The target is the minor tail protein of Fromanvirus.

Target sequence: MNIVNGPIKSAIGLEPGDFWVKMNFVREITEVTYLPVTQEVRISSNYITAHGKSSDVHVISAYEQVKTLLLPEGDV

Starting nanobody, numbered sequentially: EVQLVESGGGVVQPGGSLRLSCAASGFTFSSYDMSWVRQAPGKGPEWVSSIDERGRNTLYADSVKGRFTISRDNSKNTLYLQMNSLRPEDTALYYCARDSGYYDSSSGFLLVSHSSQGTLVTVSS

The predicted pose of the binder on its target:
Amino acid sequence: MNIVNGPIKSAIGLEPGDFWVKMNFVREITEVTYLPVTQEVRISSNYITAHGKSSDVHVISAYEQVKTLLLPEGDV
Amino acid sequence: EVQLVESGGGVVQPGGSLRLSCAASGFTFSSYDMSWVRQAPGKGPEWVSSIDERGRNTLYADSVKGRFTISRDNSKNTLYLQMNSLRPEDTALYYCARDSGYYDSSSGFLLVSHSSQGTLVTVSS
């Protein structure tokens, strides 16, 4: 797997299909929902473990600067 | 200079408890996800648990879920691991790691950007 660094985005600018690293795992984002009351985003993503594919949700500040990742062209 | 200093390890009987600490300095602790990693004798490193920068979200390896609790105190630049119901297979050198944002395909984990000596946990019957 040849993963390279992508652009840094504010969390609110993340999109489904983006990849990011969160808590030790490379994750594919599946949904981003803005939470205006707290100015946060709720990010759903998938990741792979030794036991298979998992998914979870993270809530971070809309202004958080997130390092994204890019997958090789052949995986799209 | 980035420094991570682990403490709180020791020798306990099966079923016992320990609380590990990781004192951080030389970087903005509250801006980084943190992890605990352990390495048993003769084995490769094993990811144990991670916590996000605000302490809102946590993840655990299946082998420790329900027994270990990761936490952090950003005002003290300190990461914690509460280990309960310890088993002999939990015997390892435990160390904390700042998430580097770098993926390591050989381990399936992000590489530790900095590590120190760690703290030894021995669980023996």
């Amino acid at each position: 797997m040849n993963i390279v660094n992508g652009p840094i985005k504010s969390a609110i600018g993340l999109e489904p299909g983006d990849f990011w690293v969160k808590m030790n795992f490379v994750r594919e984002i599946t949904e981003v929902t803005y939470l205006p009351v707290t100015q946060e985003v709720r990010i759903s993503s998938n990741y792979i473990t030794a036991h298979g594919k998992s998914s979870d949700v993270h809530v971070i500040s809309a202004y958080e600067q997130v390092k994204t990742l890019l997958l090789p062209e052949g995986d799209v | 200079e980035v420094q991570l200093v682990e403490s709180g390890g020791g020798v306990v009987q099966p079923g016992g408890s320990l609380r590990l600490s990781c004192a951080a300095s030389g970087f903005t602790f509250s801006s980084y996800d943190m992890s605990w990693v352990r390495q048993a004798p003769g084995k490769g490193p094993e990811w144990v648990s991670s916590i996000d920068e605000r302490g809102r979200n946590t993840l655990y390896a299946d082998s420790v879920k329900g027994r270990f609790t990761i936490s952090r105190d950003n005002s003290k630049n300190t990461l914690y691991l509460q280990m309960n119901s310890l088993r002999p297979e939990d015997t390892a050198l435990y160390y904390c790691a700042r998430d580097s944002g770098y993926y390591d395909s050989s381990s399936g984990f992000l590489l530790v950007s900095h590590s120190s000596q760690g703290t030894l946990v021995t669980v023996s019957s």

Nothing here is measured in an assay; all structures and effects on binding are a model's predictions.

## Variant 1

The binder edit N57F raises computed binding sharply. The starting design has no reliable placement on the target, whereas this variant docks with F57 against target M23, H58 and I60. A broad aromatic ring probably covers this largely nonpolar patch better than a small polar amide. N57F is carried forward.

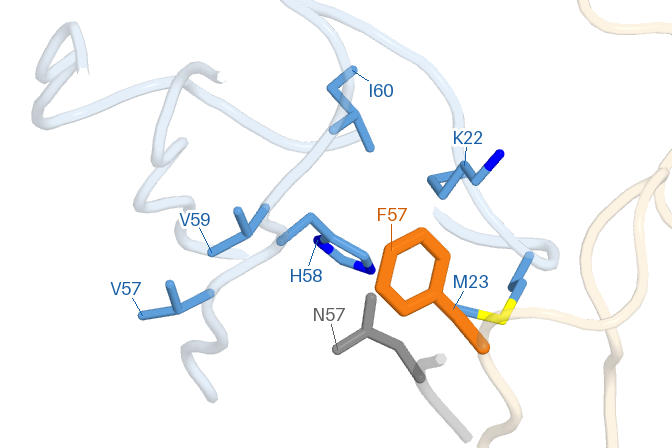
N57F, with the old side chain gray, the new one orange and target residues, including M23, H58 and I60, blue. Here and below, any dashes link polar atoms that lie close in one sampled model; some don't hold up in repeat predictions, and the text doesn't count them.

## Variant 2

Together, S35N, S50F, I51M and L110N have a strongly negative predicted effect. Beforehand, binder S50 rests on target M23 and binder L110 on target V21 and V26, while S35 and I51 only graze the target. The variant has no dependable pose. Crowding at position 50 or a polar amide facing the valines could be responsible, but neither is tested alone.

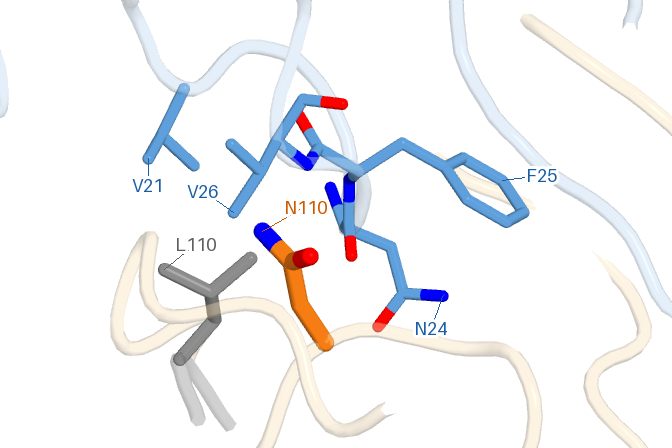
L110N, overlaid on the earlier pose, near target V21, N24, F25 and V26.

## Variant 3

With S50Q and L59D, computed binding falls steeply. Both original binder residues lie against target M23, and L59 also meets target F25 and Y47. No convincing complex remains, perhaps because aspartate is costly to bury in this hydrophobic patch or because glutamine needs more room than serine.

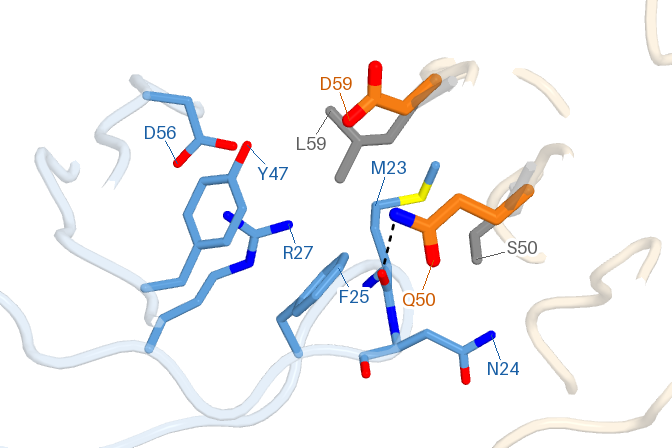
L59D and S50Q beside target M23, F25 and Y47.

## Variant 4

L59W and Y102W also send computed binding far down. In the best design so far, binder L59 sits among target M23, F25 and Y47, and binder Y102 leans on target N5 and K67. Tryptophan offers hydrophobic surface but may be too bulky at either site. The variant cannot be placed reliably, so the cause stays open.

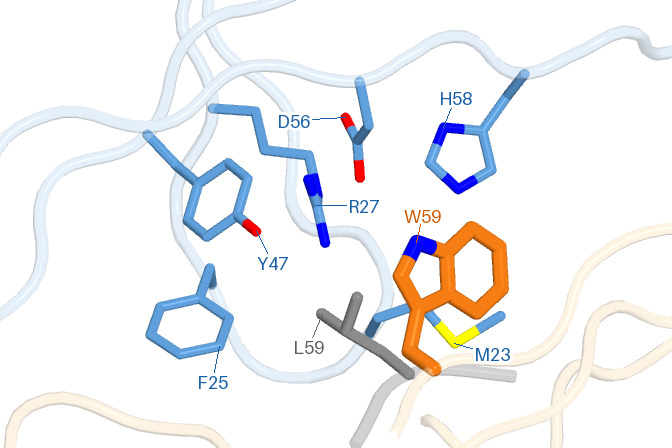
L59W with target M23, F25, R27 and Y47.

## Variant 5

The predicted effect of T58G with F109W is negative. Binder position 58 grazes target M23 either way. The light contact of F109 with target N24 and F25 disappears with tryptophan, and binder L111 leaves target N24. The larger ring may disturb its loop, although added flexibility from glycine could also matter.

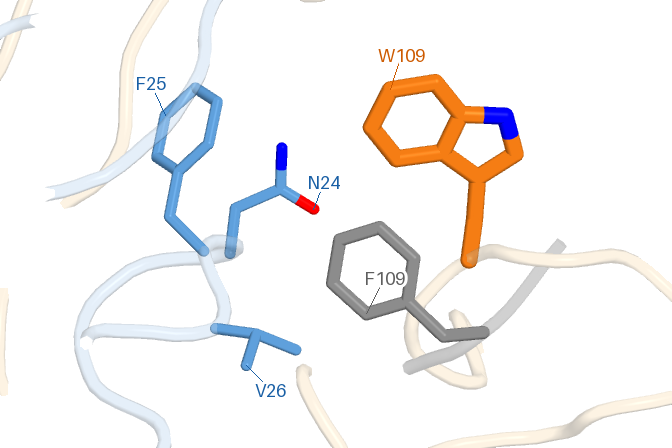
F109W near target N24, F25 and V26.

## Variant 6

F57L alone causes a large drop in computed binding. Without the ring that lies on target M23, H58 and I60, the binder has no settled placement. Leucine is also hydrophobic, so the patch seems to reward the flat shape or reach of phenylalanine as well as its nonpolar character.

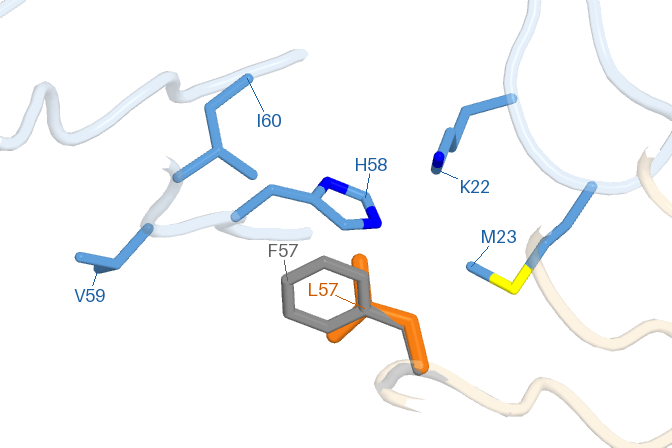
F57L, superimposed on the earlier pose, beside target M23, H58 and I60.

## Variant 7

S35T leaves computed binding essentially unchanged. Serine and threonine both only brush target N24, and the extra methyl group appears to add nothing useful. The edit is not kept.

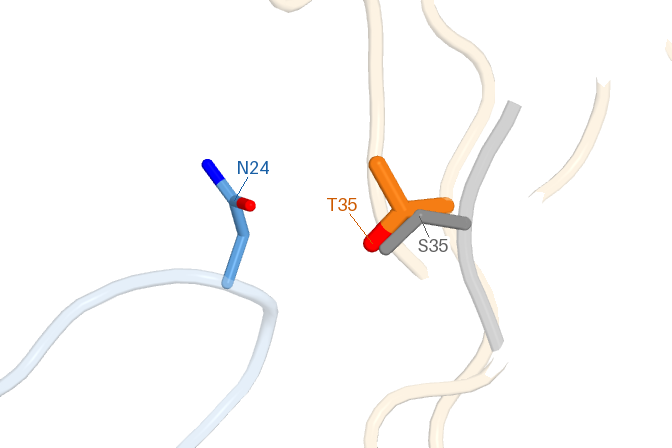
S35T next to target N24.

## Variant 8

Computed binding goes down with F57S and Y102S. Binder S57 still meets target M23 but no longer H58 or I60, and binder S102 only skims target N5 and K67, where tyrosine sits closely. Lost aromatic packing is a plausible cause. The contacts do not explain why this variant keeps a pose when F57L does not.

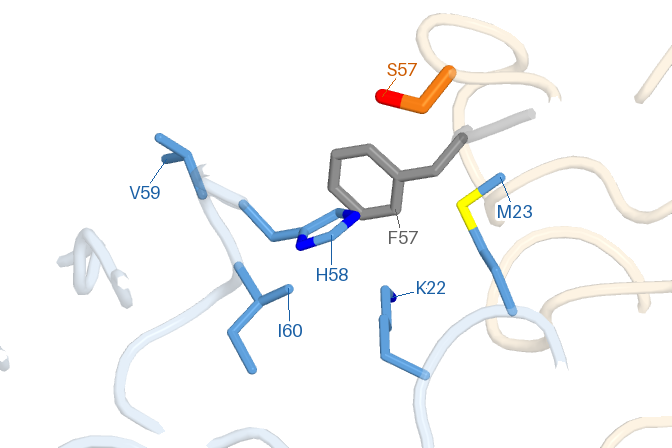
F57S with target M23, H58 and I60.

## Variant 9

Combining D52Q, F57Y, Y102S and F109Y has a negative predicted effect. Neutral Q52 loses the salt bridge from binder D52 to target K22. Binder Y57 keeps target M23 and H58 and hydrogen-bonds to the backbone of target V59, but leaves I60. Binder positions 102 and 109 also lose contact. A new salt bridge between binder R56 and target E40 apparently cannot offset these losses.

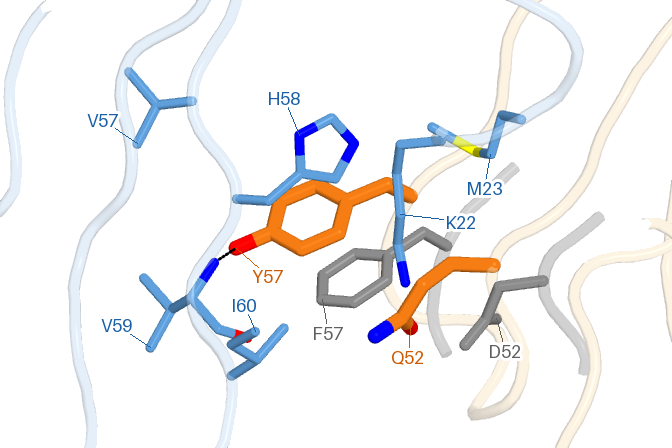
F57Y and D52Q near target K22, M23, H58, V59 and I60.

## Variant 10

T58I, D99W, Y103F and L110I together move computed binding up. Binder position 99 trades a hydrogen bond to the target N24 backbone for packing against target K67 and L69, whose aliphatic parts suit an indole ring. Position 103 exchanges a backbone hydrogen bond to target N5 for nonpolar contact with target I3 and V26. Binder I110 keeps target V21 and V26 and adds N24, while position 58 stays marginal.

Elsewhere, binder S35 and S50 gain hydrogen bonds to target N24 and the M23 backbone, respectively, and binder W47, Y102 and L111 lose packing contacts. Wider hydrophobic coverage may explain the gain, though no single edit can be credited. All four join N57F in the best design so far.

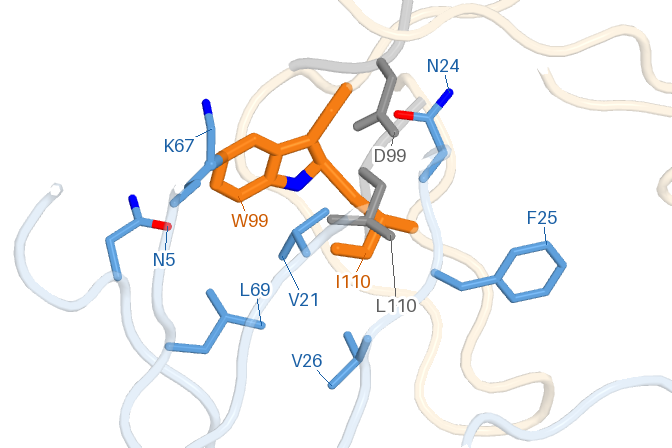
L110I and D99W among target V21, N24, V26, K67 and L69.

## Variant 11

For D33E, R56S, F57P and F103Y, the predicted effect is strongly negative. Before the edits, binder D33 hydrogen-bonds to the target M23 backbone, binder R56 pairs with target E64, and both phenylalanines cover nonpolar patches. The variant has no reliable pose. Proline removes the aromatic ring at 57 and constrains the backbone, making it a likely contributor.

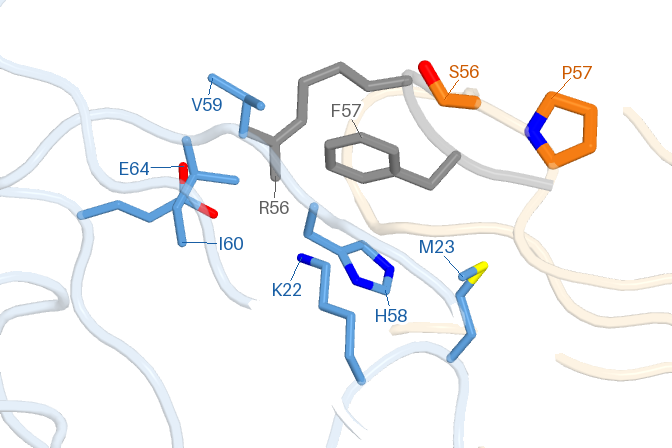
F57P and R56S, overlaid on the earlier pose, near target K22, M23, H58, I60 and E64.

## Variant 12

Computed binding drops sharply with T28S, R56S, F103Y and I110Y. Binder T28 has no lasting target contact to lose, but serine at 56 cannot keep the salt bridge to target E64. The tyrosines bring hydroxyls, and at 110 considerable bulk, to positions facing target I3, V21 and V26. Either change could explain why no clear docking emerges.

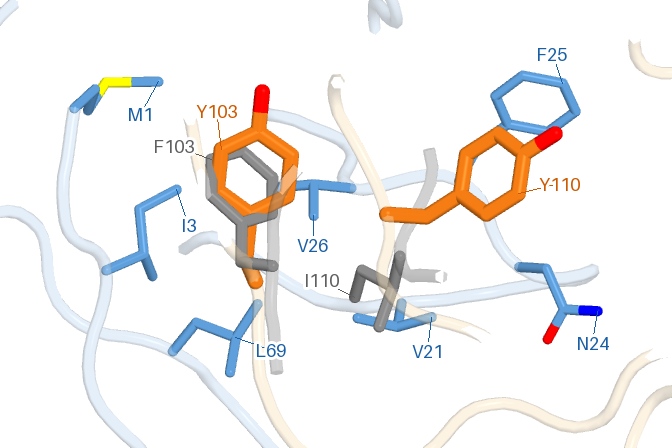
I110Y and F103Y with target I3, V21, N24 and V26.

## Variant 13

A large fall in computed binding follows R56S, W99D, F109Y and I110F. The edits remove the binder's indole from target K67 and L69 and its arginine from target E64, and enlarge side chains facing target V21 and N24 to V26. Lost contacts and crowding are both plausible, but without a trustworthy pose they cannot be separated.

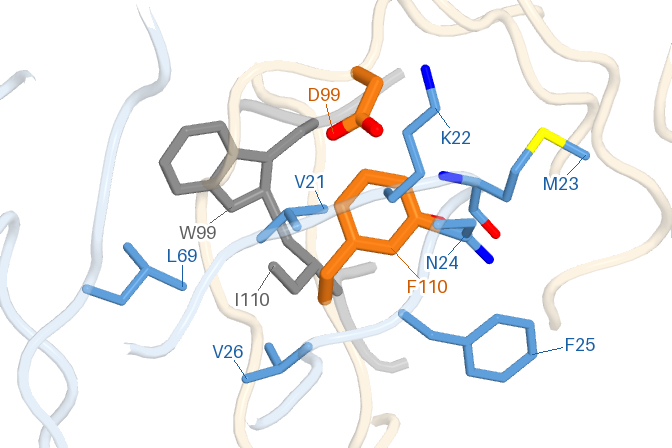
I110F and W99D near target V21, N24, V26 and L69.

## Variant 14

On its own, F109Q lowers computed binding. Binder F109 lies against target N24 and F25, whereas glutamine finds no stable partner. Salt bridges from binder D52 to target K22 and from binder R54 to target E64 also vanish, despite new contacts such as a hydrogen bond from the binder G101 backbone to target K67. The ring may therefore help orient the wider interface.

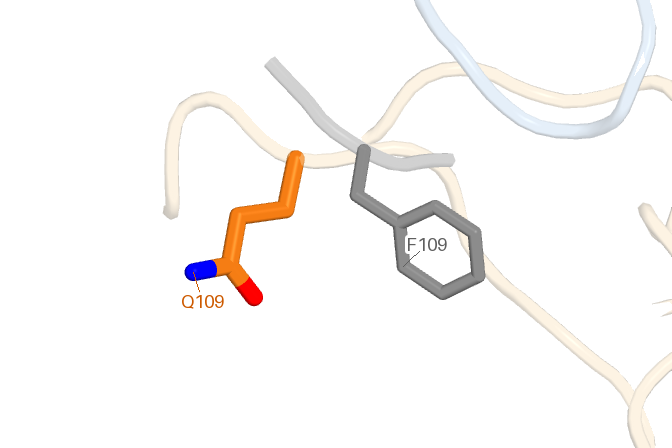
F109Q, with the old binder laid onto the new pose and no target residue near enough to draw.

## Variant 15

R56S, W99D, I110L and V112L have a large negative predicted effect. Binder V112 makes no persistent contact, and D99 and L110 restore residues tolerated earlier, yet no dependable complex forms. Losing both the tryptophan on target K67 and L69 and the arginine at target E64 may be too costly. Every variant containing R56S loses its pose, but that edit is never isolated.

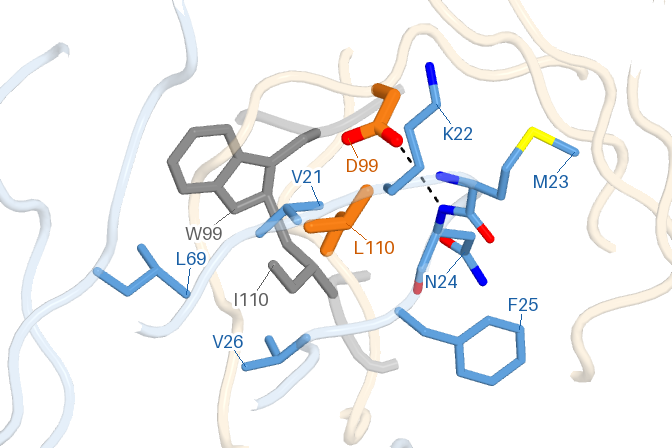
W99D and I110L beside target V21, N24, V26 and L69.

## Variant 16

With R98Y and Y102G, computed binding goes up greatly. Direct contacts do not explain this: binder position 98 only grazes target N24 before and after, and neither residue at 102 holds a contact. Elsewhere, the binder D33 backbone gains a hydrogen bond to target N24, and binder F103 shifts from target V26 to V4 and N5. Binder F109 and I110 leave target F25 and V21, respectively. The edits may let their loop settle differently, and both are kept.

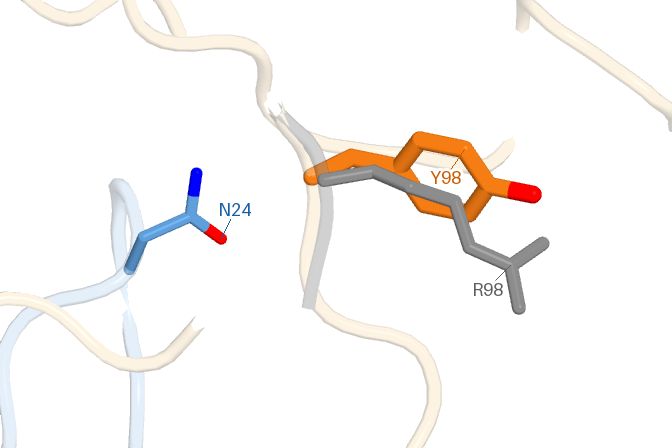
R98Y next to target N24.

## Final design and interface

The best design overall is variant 16, which carries N57F, T58I, R98Y, D99W, Y102G, Y103F and L110I. Its interface is predicted with confidence, and its computed binding is far above that of the start.

Final sequence: EVQLVESGGGVVQPGGSLRLSCAASGFTFSSYDMSWVRQAPGKGPEWVSSIDERGRFILYADSVKGRFTISRDNSKNTLYLQMNSLRPEDTALYYCAYWSGGFDSSSGFILVSHSSQGTLVTVSS

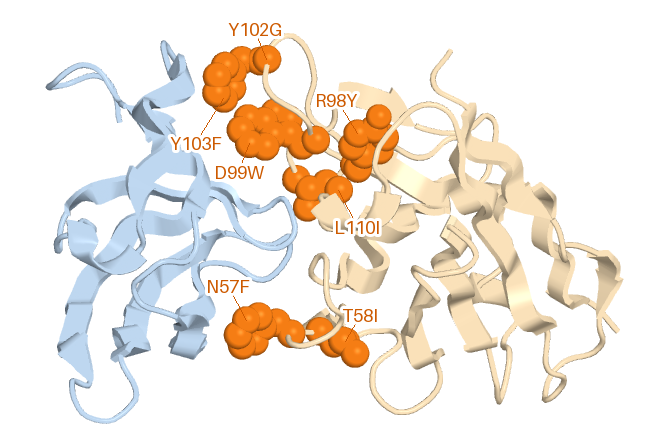
The whole final complex, with the target pale blue, the binder pale orange and side chains that differ from the start as orange spheres.

The predictions favor a binder that surrounds target M23 and its neighbors with well-fitted nonpolar side chains. Phenylalanine at binder position 57, against target M23, H58 and I60, has the clearest support, and binder L59 continues that surface over target F25 and Y47. In the long loop, the favored set is W99 on target V21, K67 and L69, F103 on target I3 to N5, F109 on target I48 to A50, and aliphatic I110 and L111 along target N24 to V26. Binder Y98 and G102 are favored as a pair, probably indirectly.

Around this core, the modelled interface uses acidic binder D33, D52 and E53 for target K22, and basic binder R54 and R56 for target E64. Small hydroxyl side chains at binder 35 and 50 hydrogen-bond to target N24 and the M23 backbone. The predictions disfavor leucine at 57 and glutamine at 109. Less certainly, since these edits come in combinations, they also argue against other replacements of F57, removing the charge at 52 or 56, enlarging 50, placing charge or bulk at 59, and putting polar or aromatic residues at 110.